# Fitting a minibinder to GDP-mannose pyrophosphatase

A tryptophan sits beside a proline in a loop near the start of the target, GDP-mannose pyrophosphatase from Pseudomonadaceae. Its indole ring has both a broad nonpolar face and an NH group that can donate a hydrogen bond.

Target sequence, possibly one domain of the protein: MKTLYENPWFRVVQDGRYHWIVEDNAVNGAAVLAQIGDDFLLLRVKRRPHSGVQLEIPRGYGNPGESSRACARRELEEETGYRISEEQLSLLGRLKPNSAILASAVDIYLARIDPDTQPGPRDNEAQEVERISLPRLRQLLADGAIEDSFTLAALAFLFNRGEQTTSAP

The starting binder, with 65 residues and three helices: SNYTREEKEERAYEALQEARRLAREKGFTPEEQVIFQGAKHHFDQGNYERALIYAEAIFELVEQR

Modelled complex:
Amino acid sequence: MKTLYENPWFRVVQDGRYHWIVEDNAVNGAAVLAQIGDDFLLLRVKRRPHSGVQLEIPRGYGNPGESSRACARRELEEETGYRISEEQLSLLGRLKPNSAILASAVDIYLARIDPDTQPGPRDNEAQEVERISLPRLRQLLADGAIEDSFTLAALAFLFNRGEQTTSAP
Amino acid sequence: SNYTREEKEERAYEALQEARRLAREKGFTPEEQVIFQGAKHHFDQGNYERALIYAEAIFELVEQR
């Protein structure tokens, strides 16, 4: 396997006739869908490859030795200002954002934030944090206004939890 | 201190590329890896001066060993 291109964030590698992207520092990364009361937190983010604003859940790379749960807690605080404990997180699922070309996989958590929690400072105040009601969120989904794969996957995991059937012993 | 936002971005990007090269050539200690993750995080958040400071800390640590 050889490296064809690299930058600070990723390498393009080749193994025979196959090519894919490796994010060396994406290990133990996480994304977090945060619920506060009956509302959800999304970020309004500009991504250079795309025009306009994307609605996205917080996400980021894990630090060395950091569990994905610890990463989820930290990324939520850094991006929204909400400080919670790891016990307020539950695993929703695992996403391979593009299984054909990205080597990365990311754990996706649900964070249940106590309704009385006040946010502290956050790392990038240029990004807006939107508090979105469930009906509004469903409308955004129906209208195709959410296009981010991490966000779509989180919502798919969340909405399918309430359809579980009772198992026989 | 008198750099435009675009100039701060370019300086930080160049430093991150150098840090990436050092990681490939010499490897990073756990401390250097944490700092590199922080540098990239700050760059992604638009905090270019902080990203640069983090990258320069890596250069100093690697030079000392």
């Amino acid at each position: 396997m050889k490296t064809l291109y690299e930058n600070p964030w990723f390498r393009v590698v080749q193994d025979g006739r196959y090519h894919w992207i490796v994010e060396d520092n994406a290990v133990n990364g996480a994304a977090v869908l945060a619920q506060i009361g009956d509302d959800f937190l999304l970020l309004r983010v500009k991504r250079r490859p795309h025009s306009g604003v994307q609605l996205e859940i917080p996400r980021g790379y894990g630090n060395p030795g950091e569990s994905s749960r610890a990463c989820a807690r930290r990324e939520l605080e850094e991006e929204t200002g909400y400080r919670i404990s790891e016990e307020q997180l539950s695993l929703l699922g695992r996403l391979k954002p593009n299984s054909a070309i990205l080597a990365s996989a990311v754990d996706i958590y649900l964070a249940r934030i106590d309704p009385d929690t006040q946010p502290g400072p956050r790392d990038n105040e240029a990004q807006e944090v939107e508090r979105i009601s469930l009906p509004r969120l469903r409308q955004l989904l129906a209208d195709g206004a959410i296009e981010d794969s991490f966000t779509l996957a989180a919502l798919a995991f969340l909405f399918n939890r309430g359809e579980q059937t009772t198992s026989a012993p | 201190s008198n750099y435009t936002r675009e100039e701060k971005e370019e300086r930080a990007y160049e430093a991150l590329q150098e840090a990436r090269r050092l990681a490939r050539e010499k490897g990073f200690t756990p401390e250097e890896q944490v700092i590199f993750q922080g540098a990239k995080h700050h760059f992604d958040q638009g905090n270019y001066e902080r990203a640069l400071i983090y990258a320069e800390a890596i250069f100093e640590l690697v030079e000392q060993r």

All structures and effects on binding here are computed rather than measured, and may be mistaken. Each variant edits the working design, meaning the best binder so far, and is compared with it.

## 1. Y13K and Q45N

With Y13K in helix 1 and Q45N in helix 2, the variant ranks worse. One edit trades an aromatic ring for a positive charge, and the other shortens an amide. Neither binder can be placed reliably on the target, so contacts cannot explain the result.

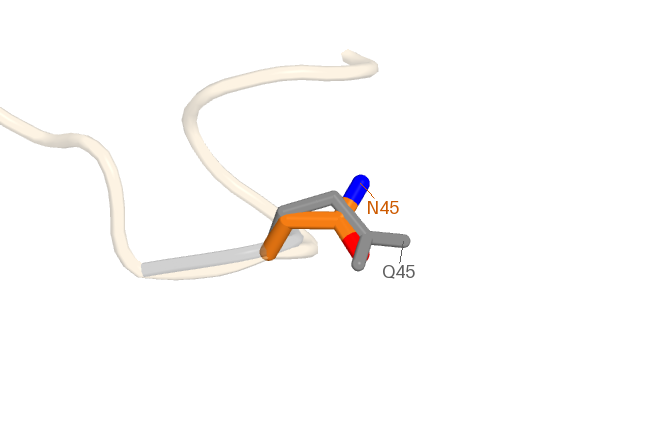
Q45N, with the old binder laid onto the new pose and no target residue close enough to draw; close-ups show old side chains gray, new ones orange and target residues blue. Dashes in these pictures mark polar contacts in a single prediction; the discussion ignores those that don't recur across predictions.

## 2. L16I, V34I, F43Y and D44A

L16I in helix 1, together with V34I, F43Y and D44A in helix 2, leaves predicted affinity about the same. Three conservative edits and the removal of a negative charge still give no settled binding position. The starting binder remains the working design.

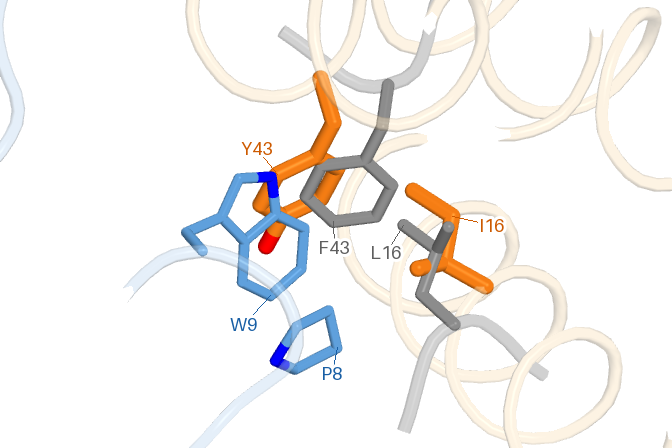
L16I and F43Y beside target Pro8 and Trp9.

## 3. R20K, R24K, Q37R and H41Q

Combining R20K, R24K, Q37R and H41Q increases predicted affinity, and a defined interface appears. On helix 1, Lys20 rests against target Glu6 and Pro8 and forms salt bridges with target Glu6 and Asp24. Binder Lys24 also pairs with that glutamate.

On helix 2, Arg37 hydrogen-bonds to target Asn63 and pairs with target Glu75 and Glu78, despite the like charge of target Arg74 nearby. Binder Gln41 has no steady partner. Matching positive side chains to acidic patches plausibly helps, though no edit is isolated. All four are carried forward.

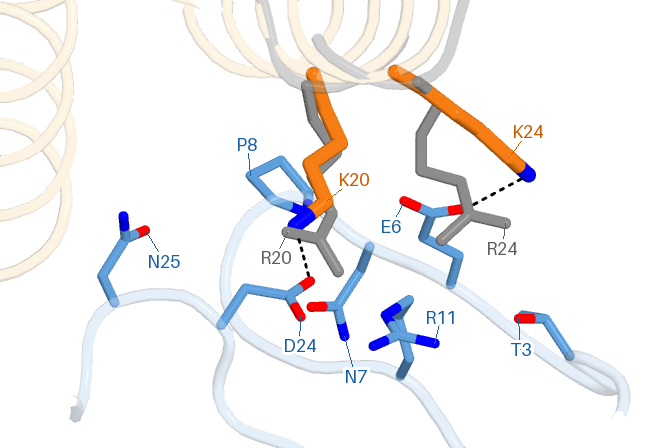
R20K and R24K with target Thr3, Glu6, Asn7, Pro8, Arg11, Asp24 and Asn25.

## 4. Y13L and L16F

The Y13L and L16F variant ranks far worse. In helix 1 of the working design, Tyr13 lies against target Trp9, and Leu16 against target Pro8 and Trp9. Both replacements are hydrophobic, yet the binder loses its defined position, which suggests that shape matters around this loop.

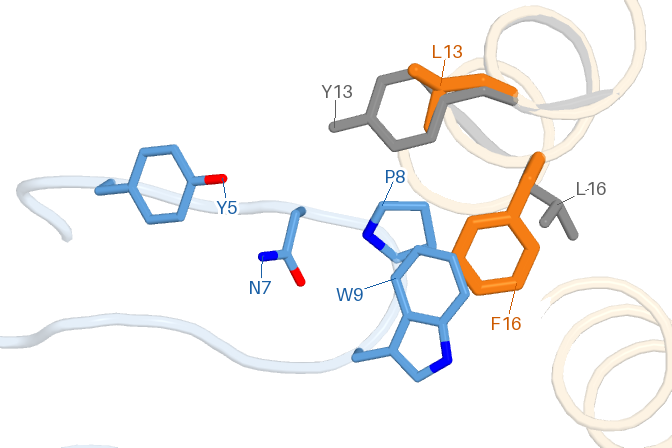
L16F and Y13L laid onto the earlier pose, with target Tyr5, Asn7, Pro8 and Trp9.

## 5. P30M and K40Y

P30M and K40Y, both in helix 2, decrease predicted affinity sharply. Binder Pro30 only grazes target Pro64, whereas Lys40 covers target Pro8 and Trp9 and hydrogen-bonds to the target's Pro8 backbone and Asn25. The variant has no reliable placement, perhaps because a rigid ring fits poorly where the flexible lysine lies.

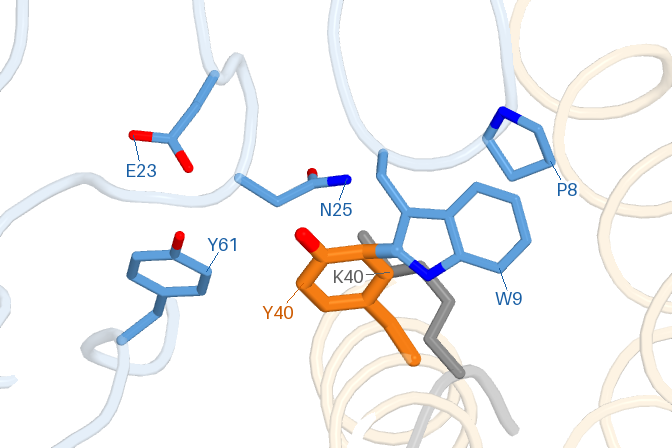
K40Y with target Pro8, Trp9, Glu23, Asn25 and Tyr61.

## 6. Y13I and L16W

With Y13I and L16W, the design ranks far worse. The packing of helix 1 against target Pro8 and Trp9 gives way to an uncertain pose. As in variant 4, the cause could be removing the ring at position 13, adding bulk at 16, or both.

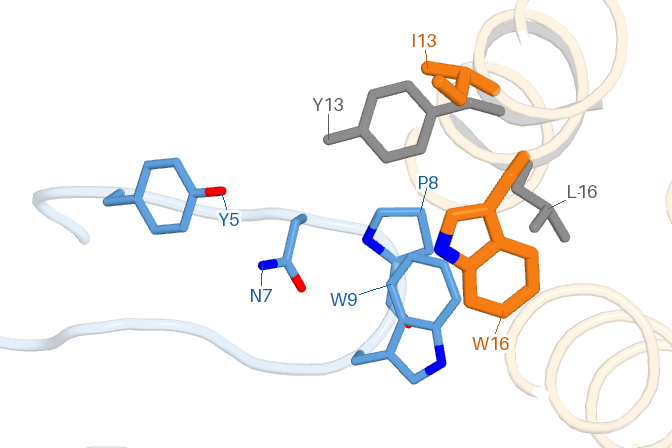
L16W and Y13I laid onto the earlier pose, with target Tyr5, Asn7, Pro8 and Trp9.

## 7. K20Y and K40N

K20Y and K40N bring a large decrease in predicted affinity, and no dependable pose remains. Tyrosine cannot reproduce the salt bridges from Lys20 to target Glu6 and Asp24. Asparagine lacks the hydrocarbon stretch that Lys40 lays against target Pro8 and Trp9. Either loss could matter.

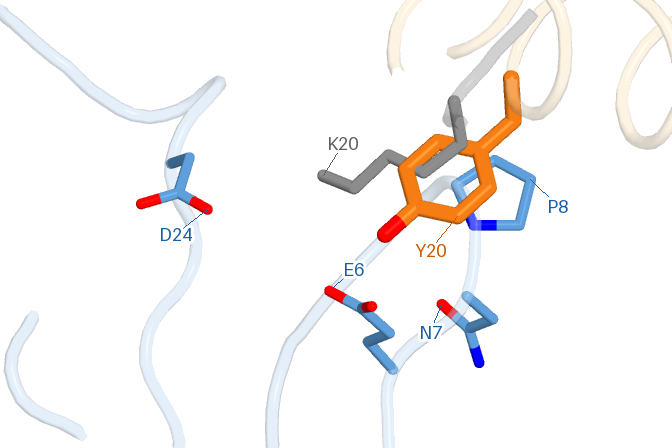
K20Y with target Glu6, Asn7, Pro8 and Asp24.

## 8. K20Y and V34L

Paired with V34L, K20Y ranks about level with the working design. Tyr20 gives up the salt bridges but hydrogen-bonds to target Glu6 and lies along target Glu6, Asn7 and Pro8. In helix 2, Leu34 keeps valine's contact with target Asn63 but not Pro64. Binder Leu16 and Asp44 lose their packing against target Pro8 and Trp9, respectively.

Tyrosine thus seems tolerable at position 20, making K40N the likelier cause in variant 7. Neither edit is kept.

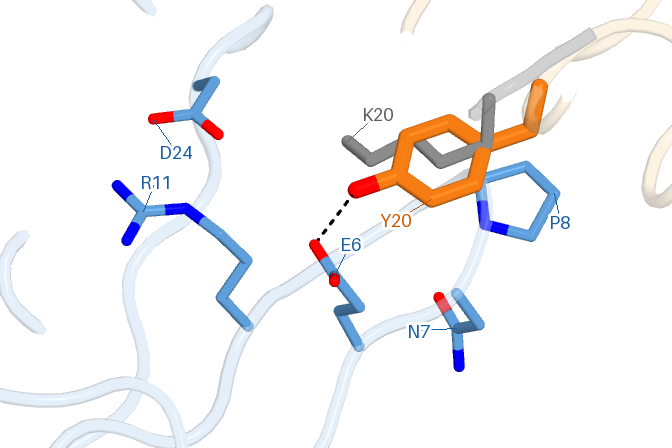
K20Y with target Glu6, Asn7, Pro8, Arg11 and Asp24.

## 9. D44S and Q45N

D44S and Q45N, at the end of helix 2, greatly increase predicted affinity. Ser44 retains aspartate's hydrogen bond to target Trp9 without its packing or charge. Asn45 rests against target Gln127, where the longer glutamine hydrogen-bonds to and touches target Asn124.

Elsewhere, the Lys40 backbone gains a hydrogen bond to target Trp9, and Gln41 now touches target Gly60 and bonds to the backbone of target Tyr61. Binder Leu16 loses target Pro8, and Lys20 loses target Asp24. The shorter side chains may let helix 2 seat more closely. Q45N also appears in variant 1, so any benefit from it may depend on context. Both edits enter the working design.

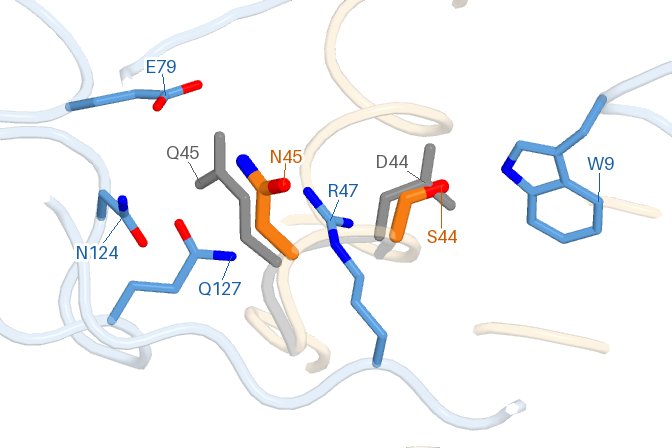
Q45N and D44S, with the old binder laid onto the new pose, near target Trp9, Arg47, Glu79, Asn124 and Gln127.

## 10. F36I, K40V, Q41L and F43V

The helix 2 edits F36I, K40V, Q41L and F43V rank far worse. The binder adopts a different pose, in which positions 36, 40 and 43 no longer meet the target's Pro8–Trp9 loop. Leu41 touches target Asn98 and Ile101 and cannot supply glutamine's hydrogen bonds to target Tyr61, Glu75 and Glu79. Losing that polar anchor may contribute, but four edits obscure the cause.

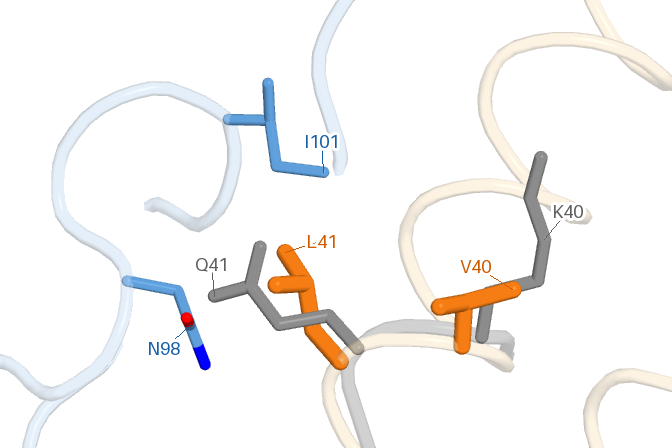
Q41L and K40V, with the old binder laid onto the new pose, near target Asn98 and Ile101.

## 11. H42E and R50N

After H42E and R50N, predicted affinity decreases steeply. His42 in helix 2 hydrogen-bonds to target Asp123, and Arg50 in helix 3 forms salt bridges with target Asp123 and Glu125. Neither replacement holds a contact, and the pose shifts, costing Gln41 its hold on target Gly60 and Tyr61. An acidic loop probably disfavors a more negative partner.

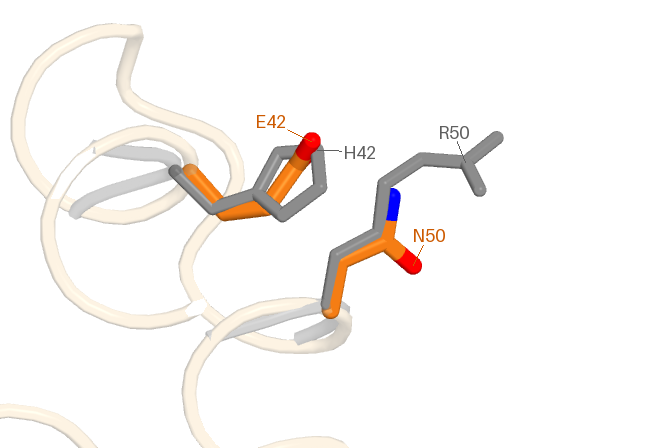
R50N and H42E, with the old binder laid onto the new pose and no target residue close enough to draw.

## 12. I35L and K40V

The variant carrying I35L and K40V ranks better. Position 35 in helix 2 has no steady target contact before or after. Val40 gives up lysine's hydrogen bonds to target Pro8 and Asn25, but keeps the packing against target Pro8 and Trp9 and the backbone bond to that tryptophan. Binder Leu16 and Phe36 now press on target Pro8, while Gln33 bonds to target Asn25.

Compact nonpolar packing appears sufficient at position 40, which points to the other edits in variant 10, though I35L may help indirectly here. Both edits are carried forward.

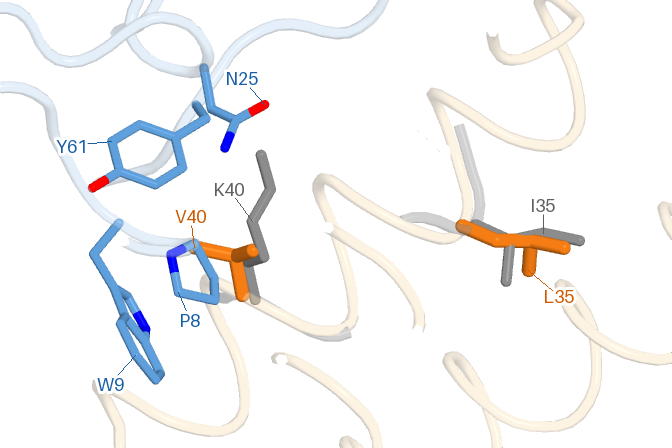
K40V and I35L with target Pro8, Trp9, Asn25 and Tyr61.

## 13. R37Q and Q41H

R37Q and Q41H restore two starting residues, and the design ranks far worse. Arg37 lies along target Tyr61, Gly62 and Asn63 and pairs with target Glu75, while Gln41 bonds to target Tyr61, Glu75 and Glu79. Neither replacement finds a steady partner, and the shifted pose also strips hydrogen bonds from binder Val40 and Asn45. Together, the arginine and glutamine seem to hold helix 2 in register.

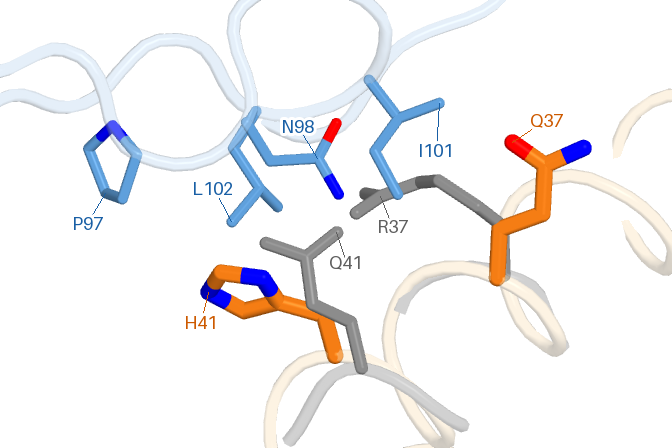
Q41H and R37Q, with the old binder laid onto the new pose, near target Pro97, Asn98, Ile101 and Leu102.

## 14. V40F and F43L

V40F and F43L decrease predicted affinity greatly. Val40 and Phe43 both lie against target Trp9, and moving the aromatic ring from one position to the other leaves no reliable pose. As with K40Y, crowding at position 40 is plausible, although losing the ring at 43 may also count.

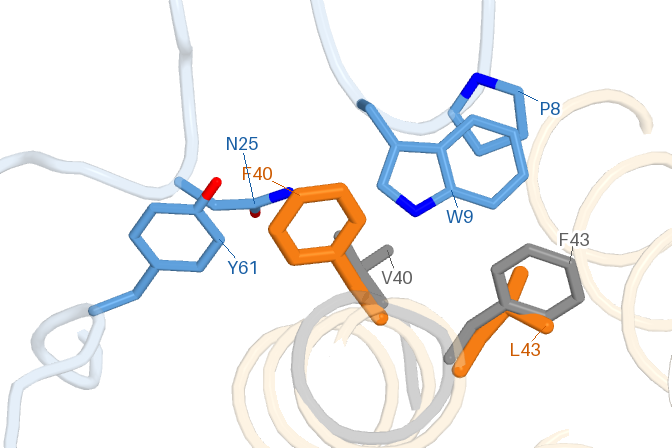
V40F and F43L laid onto the earlier pose, with target Pro8, Trp9, Asn25 and Tyr61.

## 15. L16K, Q41V, F43I and S44K

Together, L16K, Q41V, F43I and S44K rank far worse, and the binder's position becomes uncertain. Leu16, Phe43 and Ser44 all contact target Trp9, and Ser44 also bonds through its backbone to target Arg47. Lysines probably suit neither the indole nor the arginine, and valine cannot make the side-chain hydrogen bonds of Gln41.

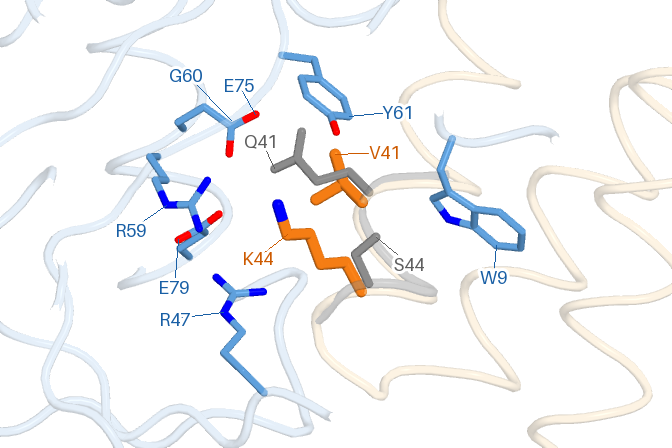
Q41V and S44K laid onto the earlier pose, with target Trp9, Arg47, Arg59, Gly60, Tyr61, Glu75 and Glu79.

## 16. V34N and N45L

With V34N and N45L comes a large decrease in predicted affinity. Asn34 keeps valine's contact with target Asn63, adding a hydrogen bond to it and packing against target Pro64. Leu45, however, only brushes its surroundings, whereas Asn45 hydrogen-bonds to target Arg47 and Gln127.

Binder Tyr48 gains a backbone bond to target Glu125, but binder Arg37, Gln41 and Asn47 lose polar links to target Glu75, Glu79 and Asn124, respectively. Leucine in this polar setting is the likelier cause.

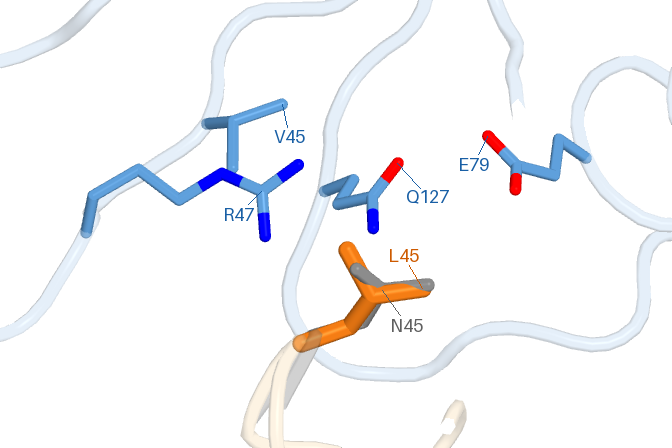
N45L with target Val45, Arg47, Glu79 and Gln127.

## 17. N47D and R50V

The N47D and R50V variant ranks far worse and cannot be placed with confidence. Binder Asn47, in the loop before helix 3, hydrogen-bonds to target Asn124 and the backbone of target Glu125 and Ala126. Aspartate brings negative charge to this acidic loop, while valine removes the salt bridges of Arg50. As in variant 11, charge mismatch is a reasonable inference.

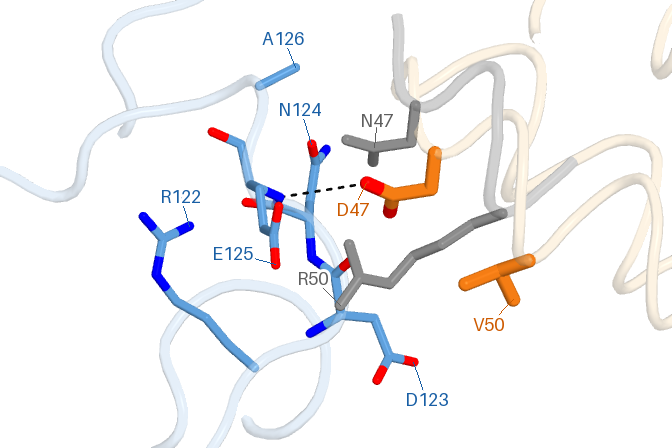
N47D and R50V with target Arg122, Asp123, Asn124, Glu125 and Ala126.

## 18. L16V, R37K, V40A and R50Q

L16V, R37K, V40A and R50Q decrease predicted affinity. Val16 preserves the packing against target Pro8 and Trp9, but Ala40 loses it and keeps only its backbone bond. Lys37 still bonds to target Asn63 but lacks the salt bridge to target Glu75. Gln50 touches target Asp123 without arginine's salt bridges, and Gln41 loses its bond to target Glu79. These smaller side chains appear to preserve the interface while thinning it.

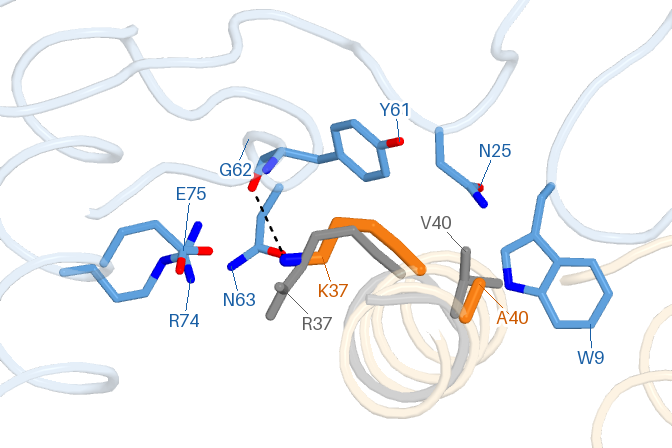
R37K and V40A with target Trp9, Asn25, Tyr61, Gly62, Asn63, Arg74 and Glu75.

## What this target wants from a binder

The best design overall is variant 12, which ranks far better than the start and has a confidently predicted interface. It carries R20K, R24K, I35L, Q37R, K40V, H41Q, D44S and Q45N.

Final sequence: SNYTREEKEERAYEALQEAKRLAKEKGFTPEEQVLFRGAVQHFSNGNYERALIYAEAIFELVEQR

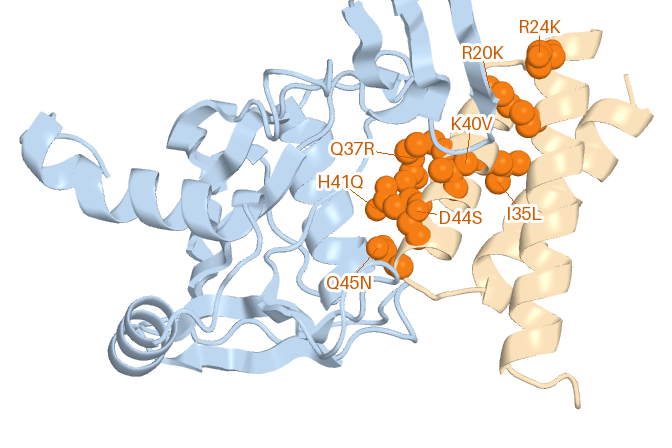
The final complex, with the target pale blue, the binder pale orange and side chains that differ from the start as orange spheres.

Because the edits come in groups, preferences at single positions are inferences. Around target Pro8 and Trp9, the predictions favor a fitted, mostly nonpolar surface: aromatic rings at binder positions 13 and 43, aliphatic leucine at 16, compact valine at 40 and a small hydrogen-bonding serine at 44.

Along helix 2, they favor arginine at 37, reaching target Asn63 and Glu75, and amides at 41 and 45. Glutamine at 41 bonds to target Tyr61, Glu75 and Glu79, and asparagine at 45 to target Arg47 and Gln127. The target's acidic Asp123–Glu125 loop is best met by neutral polar or positive groups, here binder His42, Asn47 and Arg50. Binder Lys20 and Lys24 complement target Glu6, although tyrosine appears acceptable at 20.

The predictions disfavor aromatic bulk at 16 or 40, nonpolar replacements for the amides at 41 and 45, and any shift toward negative charge opposite the acidic loop.